The target was MutT from Pseudovibrio, an 8-oxo-dGTP pyrophosphatase of the NUDIX family. The site on it was made up of exposed strands flanked by a helix and several loops, and the binder was an 86-residue miniprotein. All structures and outcomes described here are predictions from a structural model, plausible but not verified by measurement.

Target sequence: MQPRHKAYVYMTCGTHLLVFDEPETNIAGTLQVPGGTLDPGESYLQAARREFEEETGLSVTGALEHFEGHDYFYDHSKTLDAELHRRRFFHLNVQEKAKQNWDHYEMTPNDGGDPILFRFFWVDLANNETKSKLMMHGGFDLPLQQLCKRLNIAQ

Starting binder sequence: MTDDEEFIETARALGSEFPADIDYEVSPTESVRVELFKNGPALITLLDADGNELGTDRAIFPPGTRRPTQAQVELLADAIREKIAQ

In silico complex, binder last:
């Protein structure tokens, strides 16, 4: 069993977090943050930067700061190679929103399918209703909790 | 103190809720201690033959796990060894 190395970027401006959903797929309405699998030879930091820029179309203009990580074992009904995701989470704080909302296509999905439309916008982490739409399953509640601590946002 | 260090200190002060202090042999000279908690990630500690902590990791097992497999624990030992080597 080989772990899959994942890097994710939580970009904030004040209490607002950059998120996206995939409005044309079966997970429409589930809010995600930029991230993905390391390429061979990459560090987690390099992958975080590359995935962020590829998926958002933005340039990283600040420091990516590692703030959380864990190993997540997926539940398997059958076999073997338990899918282990080794995750590292990075914070990117910016003083201004470069864009308020936009669409960006992922042209090379990992499964080799058609391009995937990503729809980007900001959610206010100080607003509990908005926060409830964030993906909290599969261990992603943990980085969100730590991010809120970093931002002094009540949970 | 880092968030990892704070988590480790808090989790150890509260103790494990299950028979979760399970030691696994992962080499002739090393073992792994798995501490399972009711809420939150498991604490994984790589130990040498004298019981000294070599490093730690945090892990999330499938829901309902009470005894991780030897294979899962060996992967976590590798994770810790890689962190130490960096």
């Amino acid at each position: 069993m080989q772990p899959r190395h994942k890097a994710y970027v939580y970009m904030t401006c004040g209490t607002h977090l950059l998120v996206f959903d995939e409005p044309e797929t079966n997970i429409a309405g589930t809010l995600q943050v930029p991230g993905g699998t390391l390429d061979p030879g990459e560090s987690y930091l390099q992958a975080a930067r590359r995935e962020f820029e590829e998926e958002t179309g933005l340039s990283v203009t600040g420091a990516l700061e590692h703030f959380e990580g864990h190993d997540y074992f997926y539940d398997h009904s059958k076999t073997l190679d338990a899918e282990l995701h080794r995750r590292r989470f990075f914070h990117l704080n910016v003083q201004e929103k470069a864009k308020q909302n936009w669409d960006h296509y992922e042209m090379t999905p990992n499964d080799g399918g058609d391009p995937i439309l990503f729809r980007f916008f900001w959610v206010d982490l100080a607003n509990n209703e908005t926060k409830s739409k964030l993906m909290m399953h599969g261990g992603f509640d943990l980085p969100l909790q730590q991010l809120c601590k970093r931002l002094n946002i009540a949970q | 103190m880092t968030d990892d260090e704070e988590f480790i200190e808090t989790a150890r002060a509260l103790g494990s809720e299950f028979p979760a202090d399970i030691d696994y042999e992962v080499s002739p000279t090393e073992s792994v201690r798995v501490e399972l908690f009711k809420n939150g990630p498991a604490l994984i500690t790589l130990l040498d033959a004298d019981g000294n902590e070599l490093g730690t990791d945090r892990a999330i097992f499938p829901p309902g796990t009470r005894r991780p497999t030897q294979a899962q624990v060996e992967l976590l030992a590798d994770a810790i060894r890689e962190k130490i080597a960096q």

In the starting model, the binder's fourth strand paired with the target's strand at Asp71 and Phe73, while its second helix lay against target Phe73, Leu84 and Arg86. Each variant was compared with the parent sequence, meaning the best design up to that point. All substitutions were in the binder.

## Variant 1: R58K

R58K was a probable improvement in binding to the target. Binder Arg58, on the fourth strand, had formed a salt bridge with target Glu68 and a backbone hydrogen bond with Asp71. Lysine kept both and also packed against target Glu68 and His70. Its slimmer, flexible chain may have settled against this surface more easily than arginine's broad guanidinium group, while supplying the same charge. R58K became part of the parent sequence.

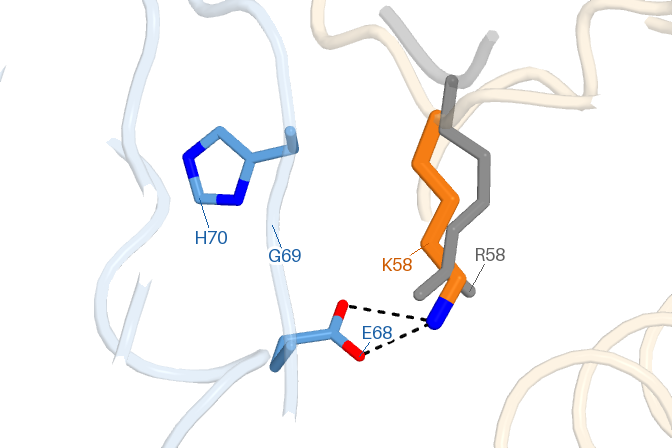
R58K beside target Glu68, Gly69 and His70, with the old side chain in gray, the new one in orange and target residues in blue. Here and below, any dashes link polar atoms that lie close in one sampled model; only those that persist from model to model count as bonds in the text.

## Variant 2: E6K+I60V+L76F

For E6K+I60V+L76F, predicted binding went down sharply. The model could not place this variant reliably, so only the old contacts could be read. Binder Glu6, in the first helix, had grazed target Lys149. Ile60, on the fourth strand, had packed against target His70, Tyr72, Gly139 and Leu142, and Leu76, in the second helix, against target Asp71 and Phe73.

Charge repulsion at position 6, poorer filling at 60 and crowding at 76 were all possible causes, and they could not be separated. The parent sequence was kept.

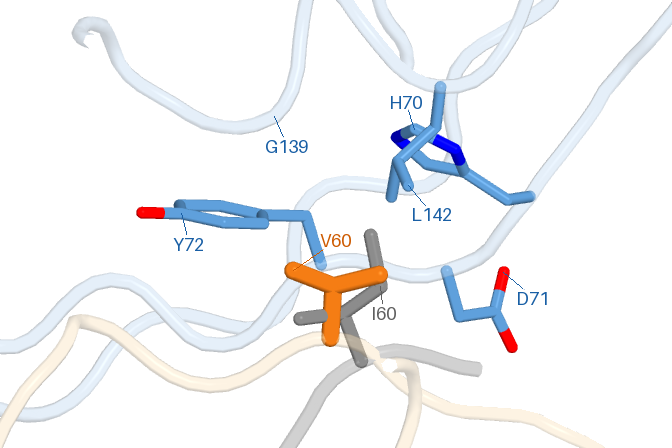
I60V with target His70, Asp71, Tyr72, Gly139 and Leu142.

## Variant 3: K58L+L75F

With K58L+L75F, modelled binding weakened greatly. Leucine at binder position 58 retained the backbone bond to target Asp71 but lost the salt bridge with Glu68 and the packing on Glu68 and His70. In the binder's second helix, Leu75 had touched target Met1 and Leu84. Phenylalanine touched Pro3, Phe73 and Leu84 instead, keeping the backbone hydrogen bond to Arg86.

Removing a positive charge beside a glutamate was the more obvious liability, although the bulkier ring could also have contributed. Neither substitution was retained.

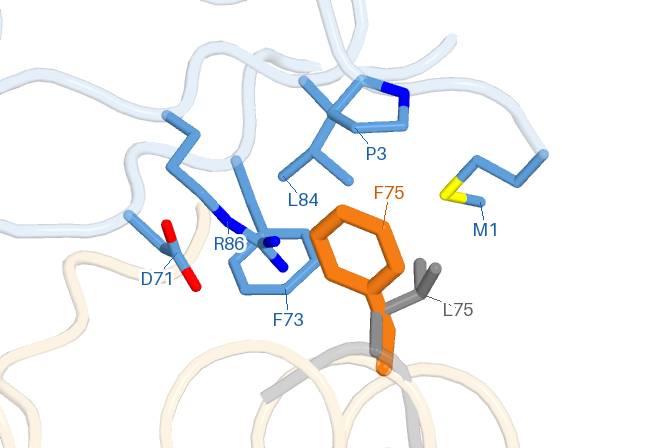
L75F among target Met1, Pro3, Asp71, Phe73, Leu84 and Arg86.

## Variant 4: A79V

Bearing the A79V substitution, the binder was expected to bind the target far less strongly. Binder Ala79, in the second helix, had packed on target Arg86, and valine did too. Elsewhere, however, binder Leu75 lost its backbone hydrogen bond to Arg86, and Lys58 stopped packing on target Glu68.

Valine branches close to the backbone and suits a helix less well than alanine. The result suggested that this spot had little room for added bulk, and the parent sequence kept its alanine.

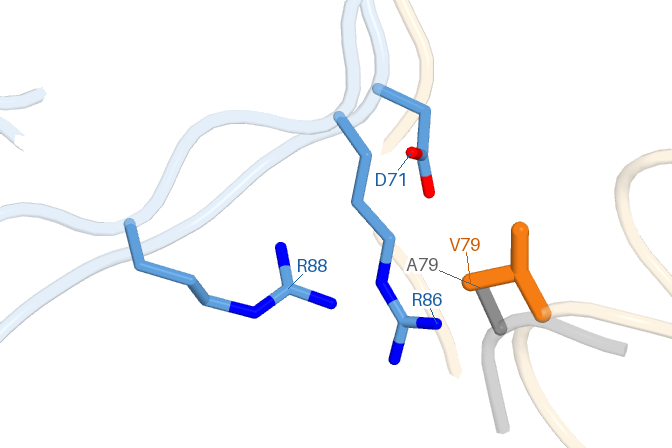
A79V near target Asp71, Arg86 and Arg88.

## Variant 5: D57S+A79V

For D57S+A79V, the predicted verdict on binding was unfavorable. Binder Asp57, on the fourth strand, had sat close to the like charge of target Asp71, whereas serine made no lasting contact. Val79 again packed on target Arg86, and binder Lys58 again lost its packing on Glu68.

The setback was smaller than with A79V alone, which suggested that removing the repulsion at position 57 had offset part of the valine's cost. The pair was nevertheless discarded.

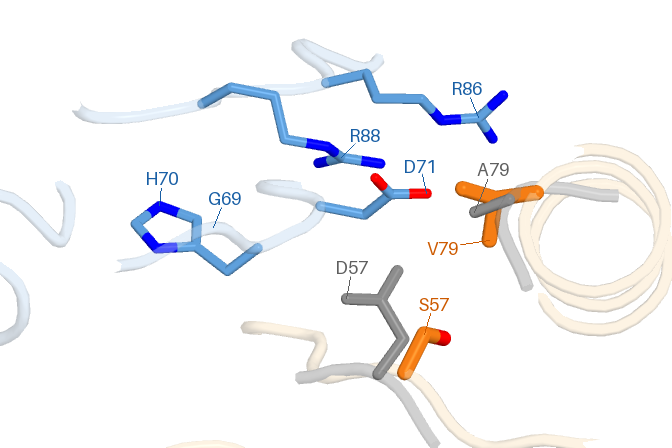
A79V and D57S with target Gly69, His70, Asp71, Arg86 and Arg88.

## Variant 6: D3R+K58Y

As for D3R+K58Y, the binder ended up with much worse predicted binding. Binder Asp3, in the first helix, had only brushed target Phe67, Gln146 and Arg150, and arginine made similarly faint contact with Gln146 and Lys149. Tyr58 kept the packing on target His70 and the backbone bond to Asp71, but lost both the salt bridge and the packing with Glu68.

As with leucine, an uncharged residue at position 58 accompanied a large loss, though arginine near target Lys149 may have added repulsion. The parent sequence stood.

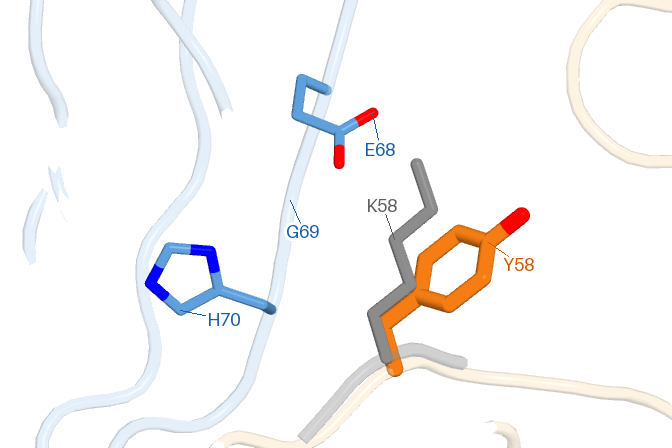
K58Y beside target Glu68, Gly69 and His70.

## Variant 7: P28E

P28E was probably a wash for binding to the target. Position 28 lay in a binder loop, where neither proline nor glutamate made steady contact with the target. Binder Lys58 lost its packing on target Glu68, evidently at little cost, so that contact alone was unlikely to explain the earlier setbacks. P28E was not carried forward.

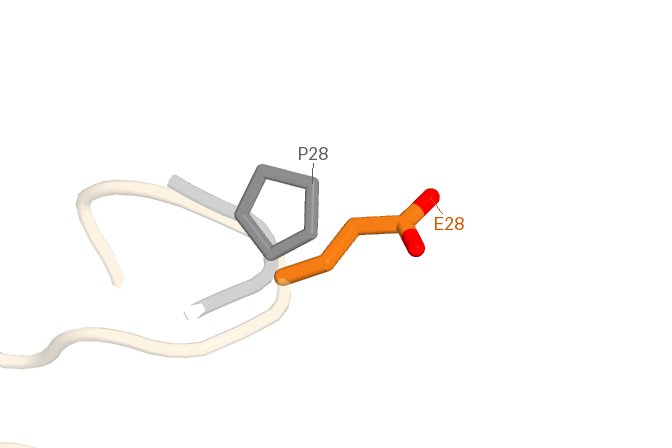
P28E, with no target residue near enough to be drawn.

## Variant 8: F18P+D23Y+I84A

With F18P+D23Y+I84A, computed binding went up. These positions lay in a loop, the first strand and the second helix of the binder, respectively, and none held a contact with the target before or after. The differences appeared elsewhere: binder Phe7 and Thr10 now packed on target Leu142, and binder Leu14 on target Asp141, while Leu75 lost its backbone bond to Arg86.

The substitutions may have acted indirectly, letting the binder's first helix settle against the target. No single one could be credited, and all three entered the parent sequence.

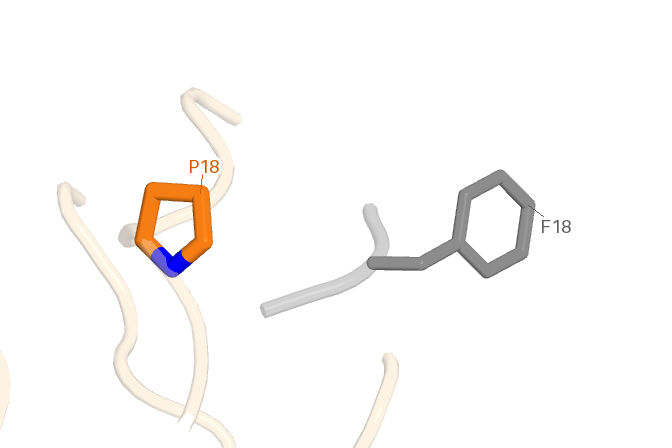
F18P, with the old binder laid onto the new pose and no target residue close enough to show.

## Variant 9: D78E

With D78E, predicted binding held steady. Binder position 78 belonged to the second helix, but neither aspartate nor glutamate engaged the target consistently. Lengthening a side chain without altering its charge apparently mattered little here, and the parent sequence kept Asp78.

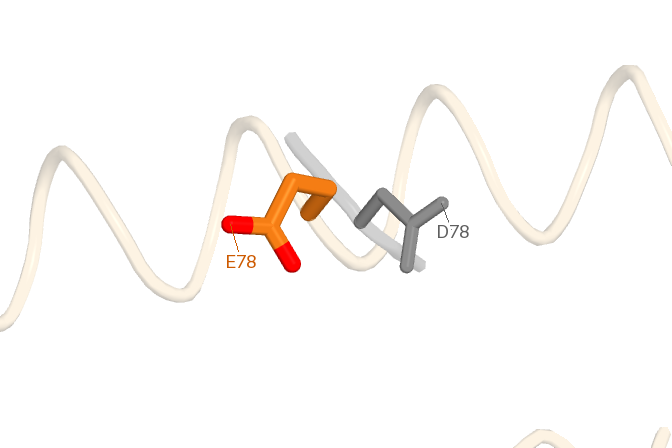
D78E, with no target residue within drawing range.

## Variant 10: P41A+I60F

Carrying P41A+I60F, the binder was predicted to bind less strongly. Binder Pro41, on the third strand, had packed on target Leu142, and alanine gave up that contact. Phe60 kept isoleucine's packing partners, target His70, Tyr72, Gly139 and Leu142, and its backbone bonds to Asp71 and Phe73. Binder Leu75 regained its bond to Arg86, but Thr10 and Leu14 came away from target Leu142, and Leu14 from Asp141 as well.

Thinner nonpolar cover over Leu142 was a possible explanation, but either substitution could have been responsible. The pair was set aside.

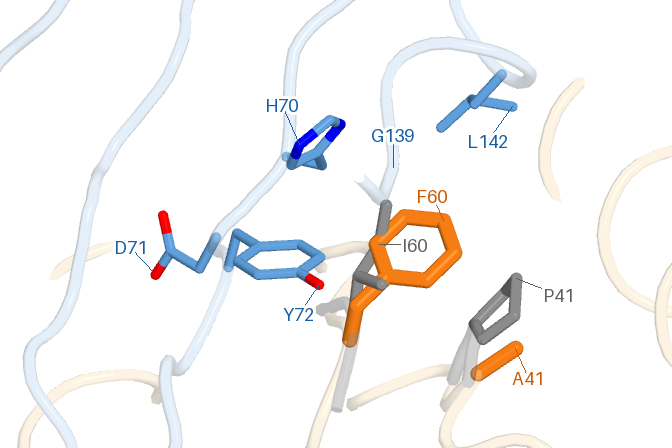
I60F and P41A with target His70, Asp71, Tyr72, Gly139 and Leu142.

## Variant 11: I60Q

Looking at I60Q, the modelled verdict on binding was strongly unfavorable. Glutamine preserved the backbone bonds to target Asp71 and Phe73 and the packing on Tyr72, but lost His70, Gly139 and Leu142. The binder shifted: its second helix gained contacts with target Arg86, including a salt bridge from Glu82, while Phe7 and Thr10 left target Leu142 and Leu14 left Asp141.

A polar amide was presumably a poor match for this largely nonpolar pocket, and the new contacts did not compensate. Ile60 stayed in the parent sequence.

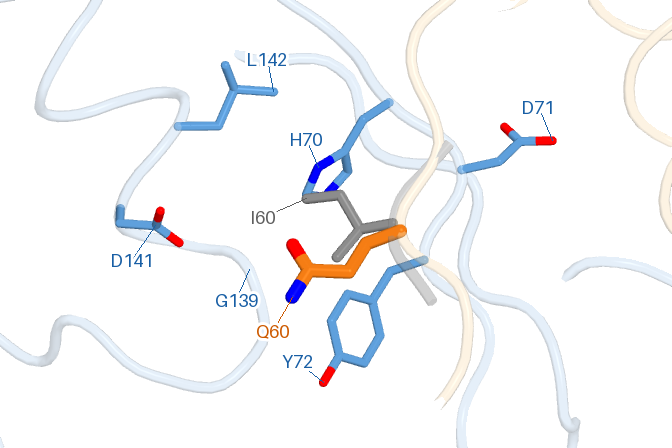
I60Q with target His70, Asp71, Tyr72, Gly139, Asp141 and Leu142.

## Variant 12: P62D+L75Q

As for P62D+L75Q, the binder was expected to bind far worse, and the model found no dependable placement for it. Binder Pro62, in the loop after the fourth strand, had packed on target Phe73 and Asp75, and binder Leu75 on target Leu84.

Aspartate may have brought a repelling charge near target Asp75, and glutamine may have spoiled a hydrophobic contact, but no new contacts were available to check either idea. Both substitutions were dropped.

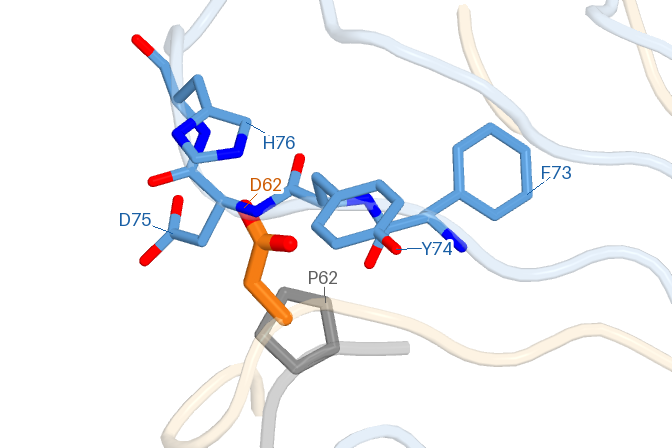
P62D near target Phe73, Tyr74, Asp75 and His76, with the variant laid onto the earlier design's pose.

## Variant 13: D57N+I60F

D57N+I60F was a probable improvement in binding. Where binder Asp57 had faced the like charge of target Asp71, asparagine formed a hydrogen bond with it. Phe60 maintained the packing and backbone bonds of isoleucine. Binder Asp3 gained a hydrogen bond to target Gln146, Glu6 a salt bridge with Lys149, and Leu75 its backbone bond to Arg86, although Thr10 and Leu14 again lost their packing.

I60F had fared worse with P41A on the same parent sequence, so the accompanying substitution mattered. Turning a repulsion into a hydrogen bond plausibly helped, but neither D57N nor I60F was tested alone. Both joined the parent sequence.

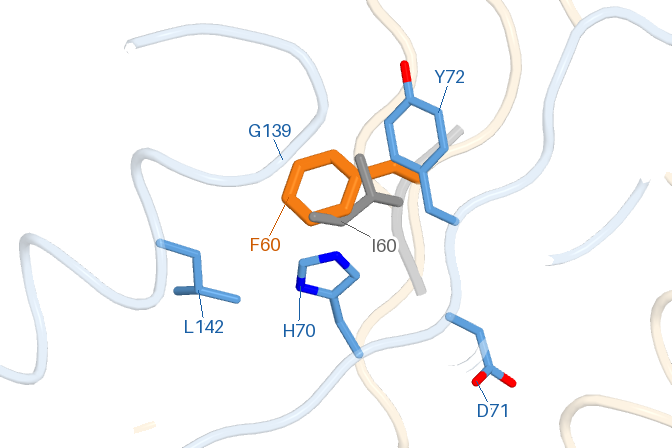
I60F with target His70, Asp71, Tyr72, Gly139 and Leu142.

## Variant 14: K58R+F61Y

For K58R+F61Y, predicted binding fell steeply. Arginine at binder position 58 kept the salt bridge with target Glu68 and the backbone bond to Asp71, but lacked lysine's packing on Glu68 and Leu142. Tyr61, on the same strand, packed on target Phe73 as phenylalanine had. Binder Asp3 lost its hydrogen bond to Gln146 and moved away from the like charge of Glu68.

The direction agreed with the first variant's preference for lysine, although the added hydroxyl at position 61 may have shared the cost. The parent sequence was unchanged.

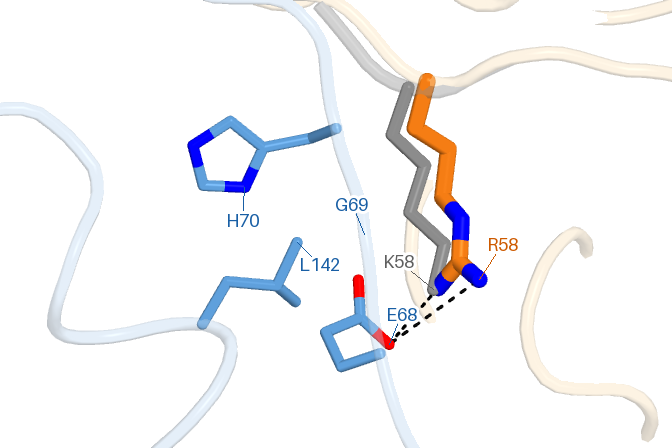
K58R with target Glu68, Gly69, His70 and Leu142.

## Variant 15: F60Q

With F60Q, computed binding weakened greatly. Glutamine again kept the backbone bonds and the packing on target Tyr72 while losing His70, Gly139 and Leu142. Binder Asp3 also lost its hydrogen bond to target Gln146.

Glutamine had now fared badly in place of both an aliphatic and an aromatic residue, supporting the inference that this pocket needed hydrophobic filling in addition to strand pairing. Phe60 was kept.

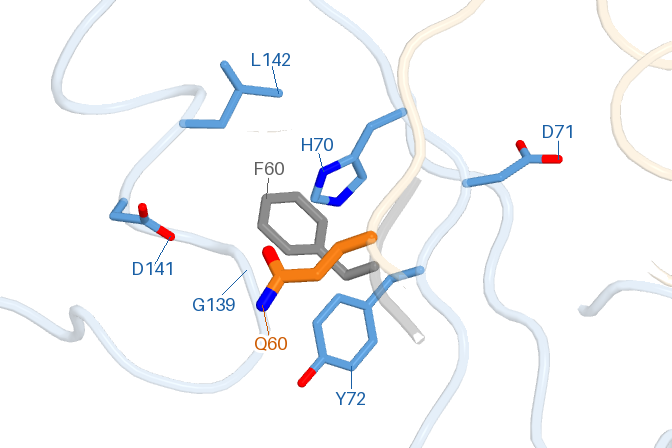
F60Q with target His70, Asp71, Tyr72, Gly139, Asp141 and Leu142.

## Variant 16: D3S+A59L+F60D

Bearing D3S+A59L+F60D, the binder was predicted to bind much less strongly, and its position on the target was uncertain. Binder Asp3 had hydrogen-bonded to target Gln146 while lying near Glu68. Ala59, on the fourth strand, had only skimmed target Asp71, and Phe60 had filled the pocket beside Leu142.

Given the glutamine results, a charge in that pocket was the likeliest problem, though the other substitutions could not be cleared. None was retained.

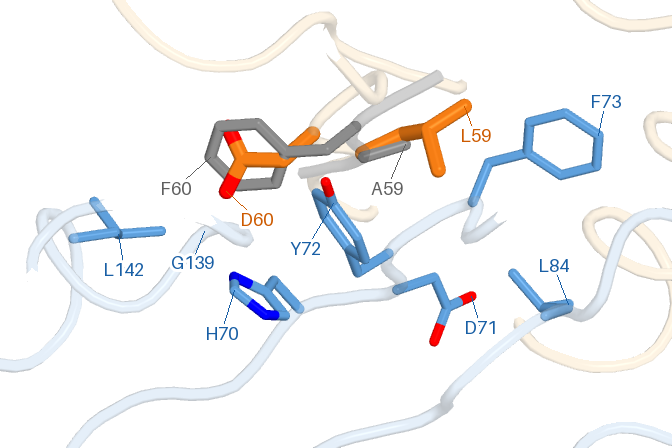
F60D and A59L with target His70, Asp71, Tyr72, Phe73, Leu84, Gly139 and Leu142.

## The resulting design

The best design was variant 13, which carried F18P+D23Y+D57N+R58K+I60F+I84A relative to the start. Its predicted binding was far better than the starting binder's, and its interface was modelled with confidence.

Final binder sequence: MTDDEEFIETARALGSEPPADIYYEVSPTESVRVELFKNGPALITLLDADGNELGTNKAFFPPGTRRPTQAQVELLADAIREKAAQ

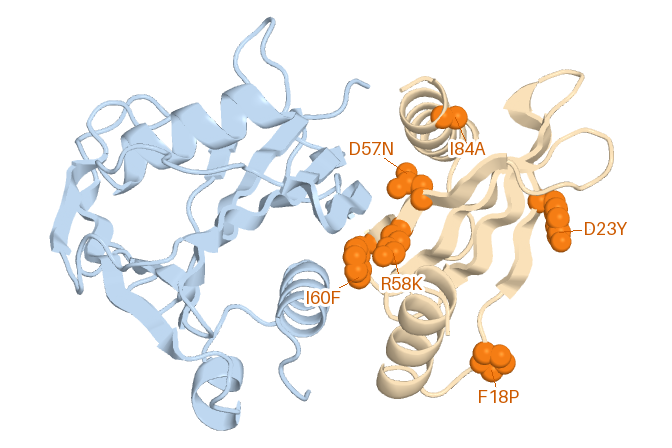
The whole final complex, with the target in pale blue, the binder in pale orange and side chains that differ from the start as orange spheres.

## What the target wanted from a binder

The predictions favored a binder strand paired with target Asp71 and Phe73, carrying a large hydrophobic side chain at position 60, isoleucine or phenylalanine, against target His70, Tyr72, Gly139 and Leu142. They favored lysine at binder position 58, where it both paired with and packed on target Glu68, and probably a neutral hydrogen-bonding residue such as asparagine at 57, facing target Asp71.

Around this core, the best model set binder Phe61, Pro62, Gln72 and Leu76 against target Phe73, binder Leu75 against target Leu84, and the small Ala79 against target Arg86. The binder's first helix added Phe7 on target Leu142 and acidic side chains reaching target Gln146 and Lys149.

The predictions argued most directly against glutamine at position 60 and valine at 79. On weaker evidence from combined substitutions, they also disfavored a charge at 60, an uncharged residue at 58, an acid at 57, and polar replacements at 62 and 75.